# Side-chain changes in a minibinder against a Pseudomonas cytoskeletal protein

The target is the polymer-forming cytoskeletal protein from Pseudomonas.

Target sequence: MASYDIIDGVRVPGLTLTKNQVLHGTHRGSITVSGCSLVIRGTLQGSLSVENGGEVLIEGTQQGSTNVSGSSTVEISGKCQGSTNIGADSQVIIQPTGRLQGSMNNYGKLIIRGVFGGAYNGSGHTAVEGAGYIKEPRVENGVHYYEW

Starting binder sequence: DDDDDDDLEKVLIFVTFFDKNGKFLYPVDLIVPVNVKSLEIDGEIVEFEPDDSIEEKIEKLKELAKKLLNEDIRFVIKDIFLGDKVYDIIVKK

Predicted starting complex, target first:
């Protein structure tokens, strides 16, 4: 099977960015950032993929999976909600104001200066720095509730 | 700007598939009205009743996630967003 987006019953193609951009409003659907930079000041409602040396700064809100590969970097100073998957040569940095809620699959590098919470898998490196911390979700009947 | 859908709350459902080793495979993104009557994900269907609570809907999505497991897909994560609330469901073989 391959990835797809269904928005109100309609299959839509993902958007691939190869030029530097700033997202101000709400974008619904997947975005791939390839070899360029994206600053999310608004809201992305969809999967975010960052590849080929891409660089993303999440100042607003990311709602969906975040997938980082190909020597790419994601910095989070806003809110990131959903599963996060970090490839071996890639990294995610949660800055002091940043919050990341959701399952983490880290095979690269995760730096926590803000707040991370969720199930954790992977053999990658995780460092808690400064005032950063990990906040466990409430788990009830196999469901993870993020009350923060 | 006066579309009736502006008053309907949306549910964001993000399904992430993983293999037996925990390797990420692909995501599926769904954005639907909160009153949606049925959903289909990779050929599996769940149906909701009009008066299902959020907890009942989450249980139905958990059961659907179990049906998505197979020999290649051992691990499924569903992230469910309703307003500011985030729910994760992790289903494994």
């Amino acid at each position: 099977m391959a990835s797809y987006d269904i928005i109100d019953g309609v299959r839509v193609p993902g958007l691939t960015l190869t030029k530097n951009q700033v997202l101000h409003g709400t974008h619904r659907g997947s975005i791939t950032v390839s070899g360029c930079s994206l600053v999310i000041r608004g809201t992305l409602q969809g999967s975010l993929s960052v590849e080929n040396g891409g660089e993303v700064l999440i100042e607003g809100t990311q709602q969906g999976s975040t997938n980082v590969s190909g020597s790419s970097t994601v910095e989070i100073s806003g809110k990131c909600q959903g599963s996060t998957n970090i490839g071996a040569d890639s990294q995610v940095i949660i800055q002091p104001t940043g919050r990341l809620q959701g399952s983490m699959n880290n095979y690269g590098k995760l730096i926590i200066r803000g707040v991370f919470g969720g199930a954790y898998n992977g053999s990658g490196h995780t460092a808690v720095e400064g005032a950063g911390y990990i906040k466990e979700p409430r788990v009830e009947n196999g469901v993870h509730y993020y009350e923060w | 700007d006066d579309d009736d859908d502006d008053d309907l709350e949306k549910v964001l459902i993000f399904v992430t598939f993983f293999d037996k080793n925990g390797k990420f495979l692909y995501p599926v993104d769904l954005i639907v009205p909160v009153n949606v009557k049925s959903l289909e994900i990779d050929g599996e269907i769940v149906e909701f009743e009009p008066d299902d609570s959020i907890e009942e809907k989450i249980e139905k999505l958990k059961e659907l996630a179990k049906k998505l497991l197979n020999e290649d897909i051992r691990f499924v994560i569903k992230d469910i967003f309703l307003g500011d609330k985030v729910y994760d469901i992790i289903v494994k073989k």

All structures and binding effects described here are model predictions, and experiments might show otherwise.

## Variant 1

Asp88Tyr + Ile90Gly alters strand 6 of the starting binder, the initial baseline. Asp88 hydrogen-bonds to target Ser103, His144 and Tyr146, while Ile90 only grazes the target. Computed binding goes down sharply. No reliable pose emerges, so the contacts cannot explain the loss.

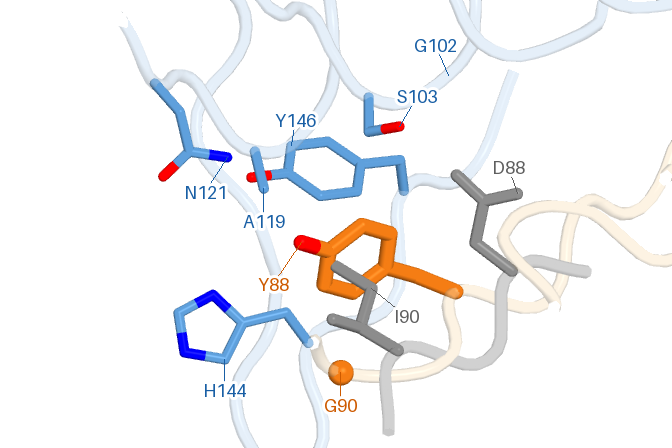
Asp88Tyr + Ile90Gly near target Ser103, His144 and Tyr146, with old side chains gray, new ones orange and target residues blue. The close-ups each come from a single predicted structure, whose polar contacts are dashed; some don't hold up in repeat predictions, and the text doesn't count them.

## Variant 2

In Asp29Met + Lys62Leu, the original aspartate pairs its backbone with target Tyr4 and Ile6 and hydrogen-bonds to Ser47. The lysine, in helix 1, bonds to the backbone of target Asn141. The variant is predicted to bind much more weakly and cannot be placed with confidence. Methionine probably cannot replace aspartate's polar contacts, though either change could be responsible.

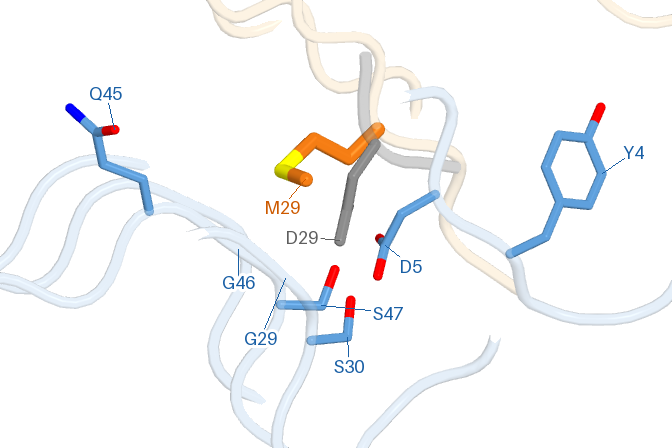
Asp29Met beside target Tyr4, Asp5 and Ser47.

## Variant 3

Leu12Lys + Tyr26Gly replaces a strand 1 leucine lying against target Gln45 and Gln63 and a strand 2 tyrosine covering target Met1 to Ser3. Computed binding goes down. The pose is uncertain, but poorer packing is plausible, since lysine brings charge to a packed site and glycine has no side chain.

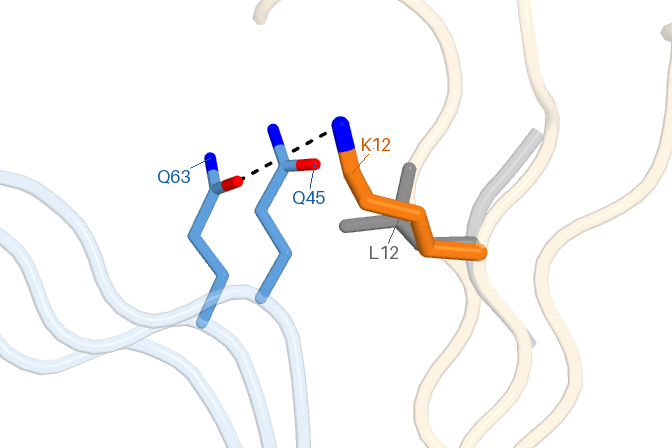
Leu12Lys with target Gln45 and Gln63.

## Variant 4

Phe24Leu + Tyr26Met exchanges two aromatics: loop residue Phe24, which meets target Asn67, and Tyr26, at the target's N-terminus. Much weaker binding is predicted, with no dependable pose. Flat rings may cover these surfaces better than aliphatic chains do.

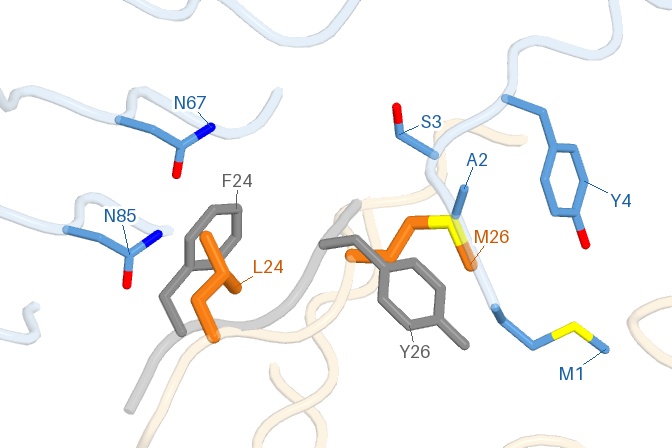
Phe24Leu + Tyr26Met laid onto the baseline pose, near target Met1 to Tyr4, Asn67 and Asn85.

## Variant 5

Phe24Val + Lys62Glu changes the residues touching target Asn67 and Asn141, respectively. Computed binding drops steeply, and the binder's placement is unresolved. The smaller loop side chain, the reversed charge on the helix, or both may be the cause.

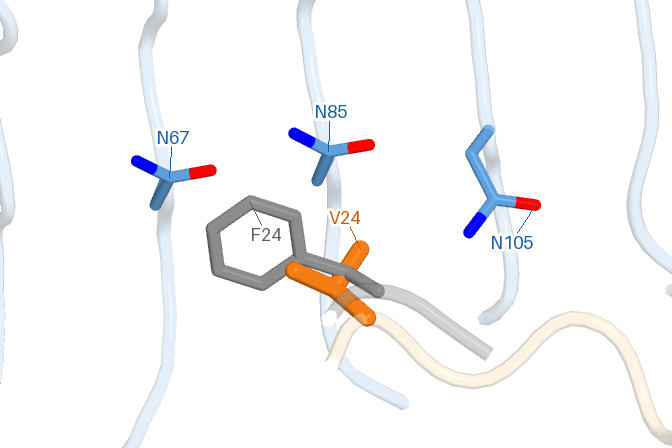
Phe24Val near target Asn67, Asn85 and Asn105.

## Variant 6

Pro33Ile + Lys62Val replaces a strand 2 proline that brushes target Asp8 and the lysine bonded to target Asn141. This design is predicted to bind far more weakly. No trustworthy pose is available, but valine's poor fit to helices could contribute.

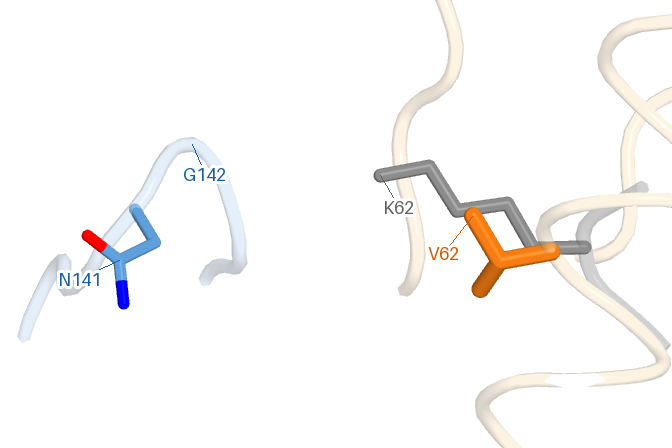
Lys62Val beside target Asn141 and Gly142.

## Variant 7

Phe81Thr + Asp88Asn changes a strand 5 ring resting on target Gln63 and Gln81, along with the aspartate bonded to target Ser103, His144 and Tyr146. Computed binding goes down. The pose shifts, both new residues make only marginal contact, and binder Leu12 and Phe14 leave target Gln45. Hydrophobic bulk at 81 or a carboxylate at 88 may help seat the sheet.

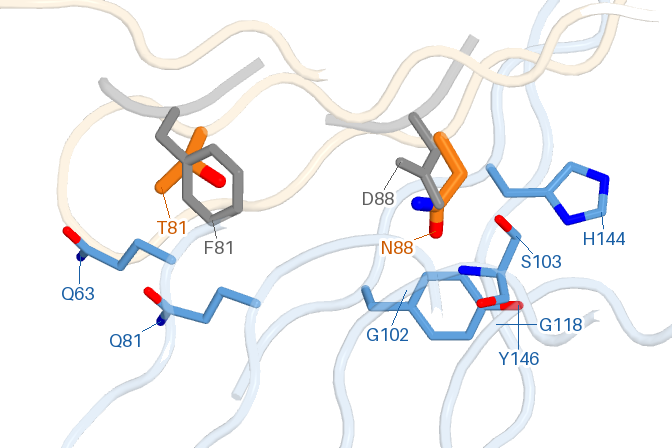
Phe81Thr + Asp88Asn with target Gln63, Gln81, Ser103 and Tyr146.

## Variant 8

In Leu30Met + Ile77Leu, the old residues contact target Ile6 from strand 2 and target Ser83 from strand 5. Predicted binding weakens. Both contacts persist and Leu77 also reaches target Ser103, so the contacts do not account for the decline.

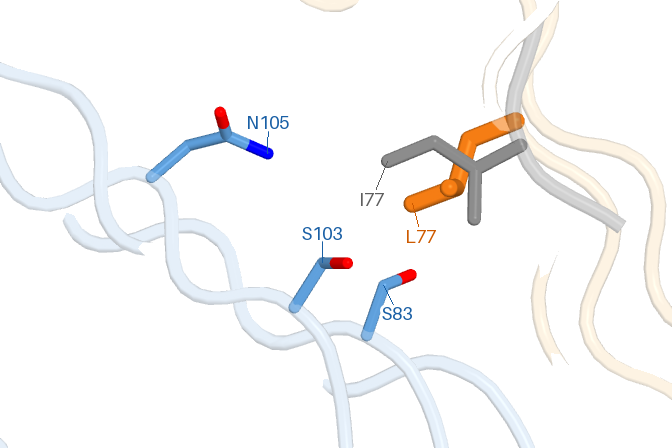
Ile77Leu near target Ser83, Ser103 and Asn105.

## Variant 9

Phe81Ile + Asp88Glu replaces the ring against target Gln63 and Gln81 and the aspartate bonded to target Ser103, His144 and Tyr146. Computed binding goes up markedly, and this design becomes the baseline.

Ile81 retains both glutamine contacts. Glu88 keeps the bonds to the backbones of target Ser103 and His144, lies against Gly102 and Ser103, and adds a bond to the Ser103 side chain. Unlike variant 7, this pair preserves both hydrophobicity and charge. Glutamate's extra reach and isoleucine's preference for strands may each help, but neither change is tested alone.

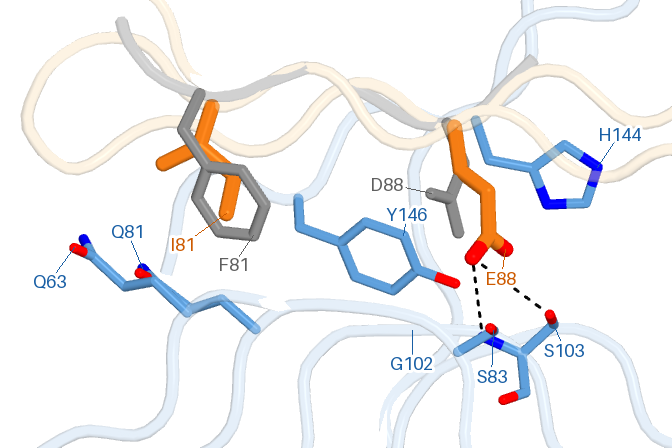
Phe81Ile + Asp88Glu with target Gln63, Gln81, Gly102, Ser103 and His144.

## Variant 10

Lys62Arg + Val86Thr alters the lysine bonded to target Asn141 and a strand 6 valine touching target Gln81, Gln101 and Tyr146. Computed binding is essentially unchanged, and the baseline stays. Arg62 keeps the Asn141 bond, while Thr86 still pairs with Tyr146 and trades some packing for a hydrogen bond to Gln81, apparently an even exchange.

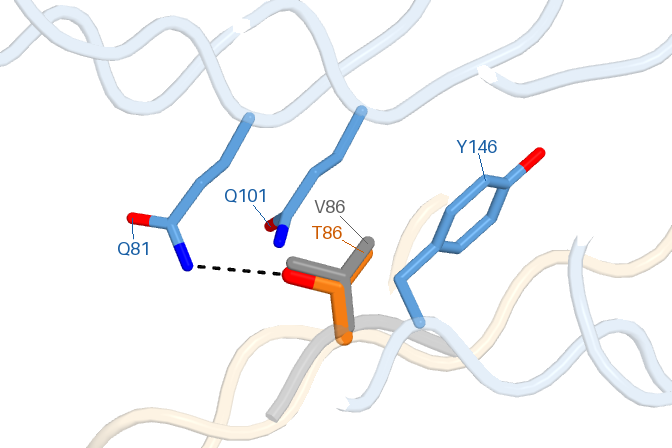
Val86Thr beside target Gln81, Gln101 and Tyr146.

## Variant 11

In Leu30Val + Phe75Arg, the baseline leucine only skims target Ile6, and the strand 5 phenylalanine has no consistent target contact. The variant is predicted to bind more tightly, and both changes are carried forward.

Val30 remains marginal, whereas Arg75 hydrogen-bonds to target Asn105 and rests against Asn121. A long hydrogen-bond donor plausibly suits these amides, although valine may also help by stabilizing its strand.

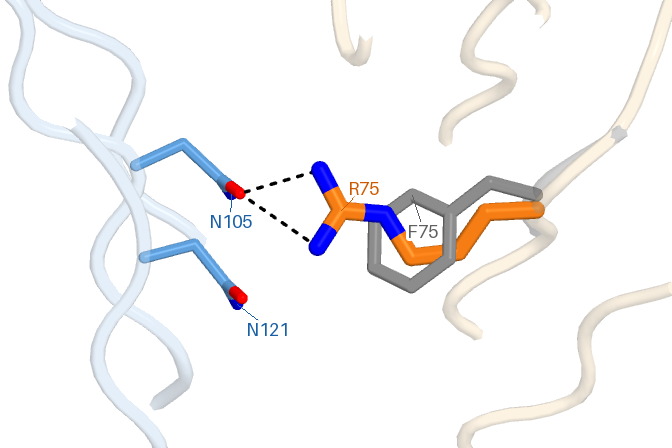
Phe75Arg with target Asn105 and Asn121.

## Variant 12

Lys10Arg + Lys62Arg swaps two lysines. Lys10, in strand 1, forms a salt bridge with target Asp8 close to target Arg28, and Lys62 bonds to target Asn141. Predicted binding holds about level, and neither change is kept. Arg10 preserves the bridge and now touches the like-charged Arg28, while Arg62 loses steady contact. Since variants with leucine, glutamate or valine at 62 all fare poorly, positive charge there may matter more than the Asn141 bond.

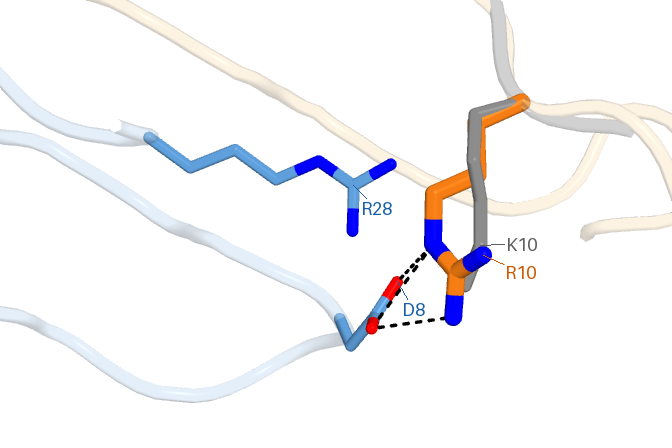
Lys10Arg near target Asp8 and Arg28.

## Variant 13

Leu25Glu + Ile77Tyr replaces a strand 2 leucine with no stable target contact and an isoleucine now lightly touching target Ser83, Ser103 and Asn105. Computed binding goes down. Glu25 finds no partner, while Tyr77 packs against both serines and bonds to target Asn121. These added contacts do not explain the loss, which may arise within the binder's own sheet.

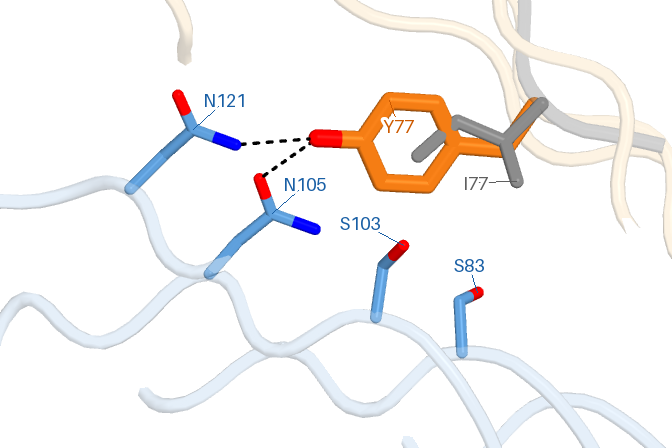
Ile77Tyr among target Ser83, Ser103, Asn105 and Asn121.

## Variant 14

Tyr26Val + Ile90Tyr changes the tyrosine over target Met1 to Ser3 and an isoleucine that now sits against target His144. Much weaker binding is predicted. Val26 contacts target Ser3 and Tyr4 but leaves Met1 and Ala2, and Tyr90 moves to target Ser103. Some contacts form elsewhere, but the salt bridge from binder Lys10 to target Asp8 breaks. As in variants 3 and 4, losing the ring at 26 may be costly.

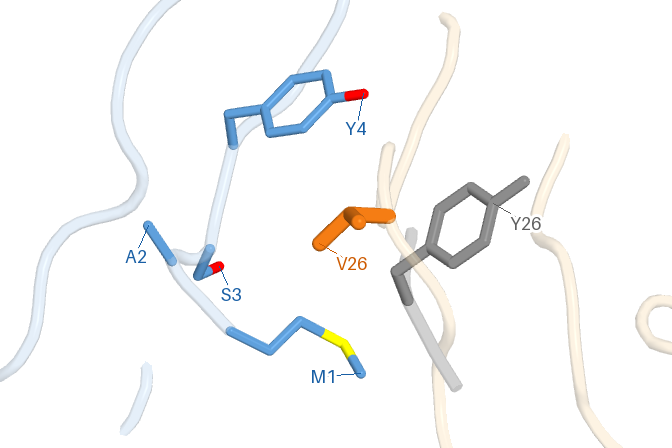
Tyr26Val near target Met1 to Tyr4, with the old binder laid onto the new pose.

## Variant 15

In Val28Phe + Ile77His, the strand 2 valine lies against target Tyr4, and the isoleucine grazes target Ser83, Ser103 and Asn105. Computed binding falls sharply, leaving no reliable pose. Both changes remove β-branched residues, which favor strands, and a similar cost at 77 would fit variants 8 and 13.

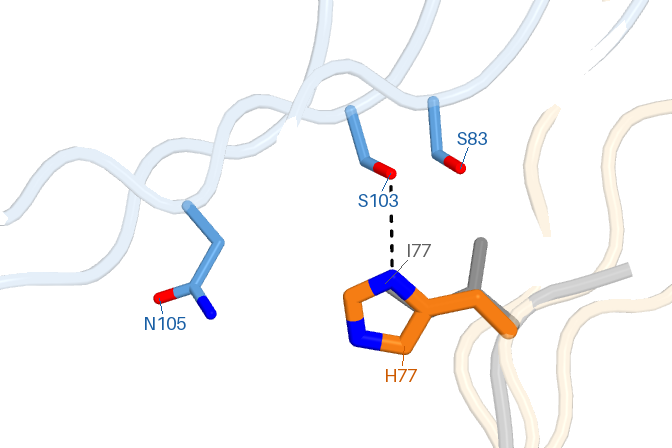
Ile77His with target Ser83, Ser103 and Asn105.

## Variant 16

Gly22Met + Ile31His alters a loop glycine at the edge of target Tyr107 and a strand 2 isoleucine. The latter pairs its backbone with target Ile6 and Asp8 and touches Ile7, Arg28 and Gln45. The variant is predicted to bind more weakly. All these contacts persist, and His31 adds a bond to the Gln45 backbone, so the cause is unclear. The loop may need glycine's flexibility, or the strand may prefer isoleucine.

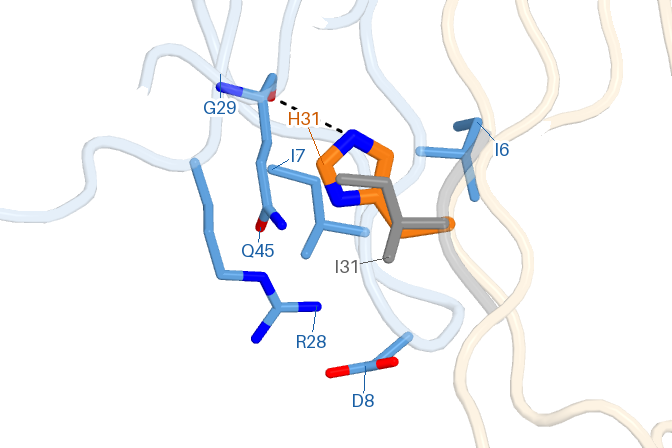
Ile31His beside target Ile6 to Asp8, Arg28 and Gln45.

## Final design and target preferences

The best design is variant 11, which carries Leu30Val + Phe75Arg + Phe81Ile + Asp88Glu. It is predicted to bind much more tightly than the start, through a confidently modelled interface.

Final binder sequence: DDDDDDDLEKVLIFVTFFDKNGKFLYPVDVIVPVNVKSLEIDGEIVEFEPDDSIEEKIEKLKELAKKLLNEDIRRVIKDIILGDKVYEIIVKK

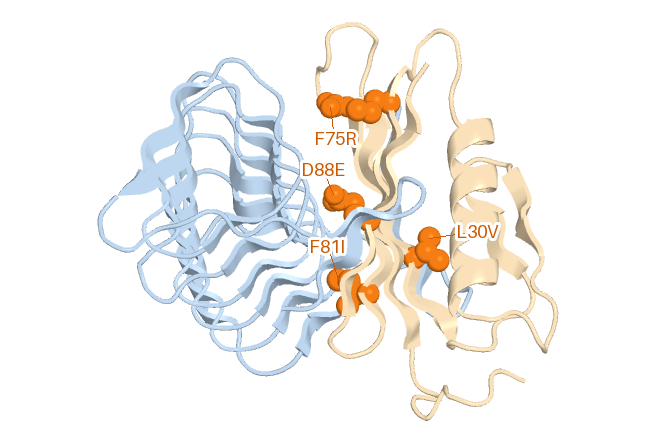
The whole final complex, with the target pale blue, the binder pale orange and side chains that differ from the start as orange spheres.

The predictions favor a binder that pairs backbones with the target at two sites: Asp29 and Ile31 along target Tyr4 to Asp8, and Val86 and Glu88 along target His144 to Tyr146. Binder Leu12, Phe14 and Ile81 provide hydrophobic cover for the patch formed by target Gln45, Gln63 and Gln81.

The favored binder side chains are aromatic at 24 and 26, β-branched at 28, 31 and 77, and basic at 10 and 62. Polar parts of the target appear best served by aspartate at 29 for Ser47, glutamate at 88 for Ser103, and arginine at 75 for Asn105 and Asn121.

The predictions argue against removing the rings at 24 and 26, the acids at 29 and 88 or the positive charge at 62, and against placing larger rings at 28, 77 or 90, even where contacts are gained. Because every variant combines two changes, these preferences at individual positions remain inferences.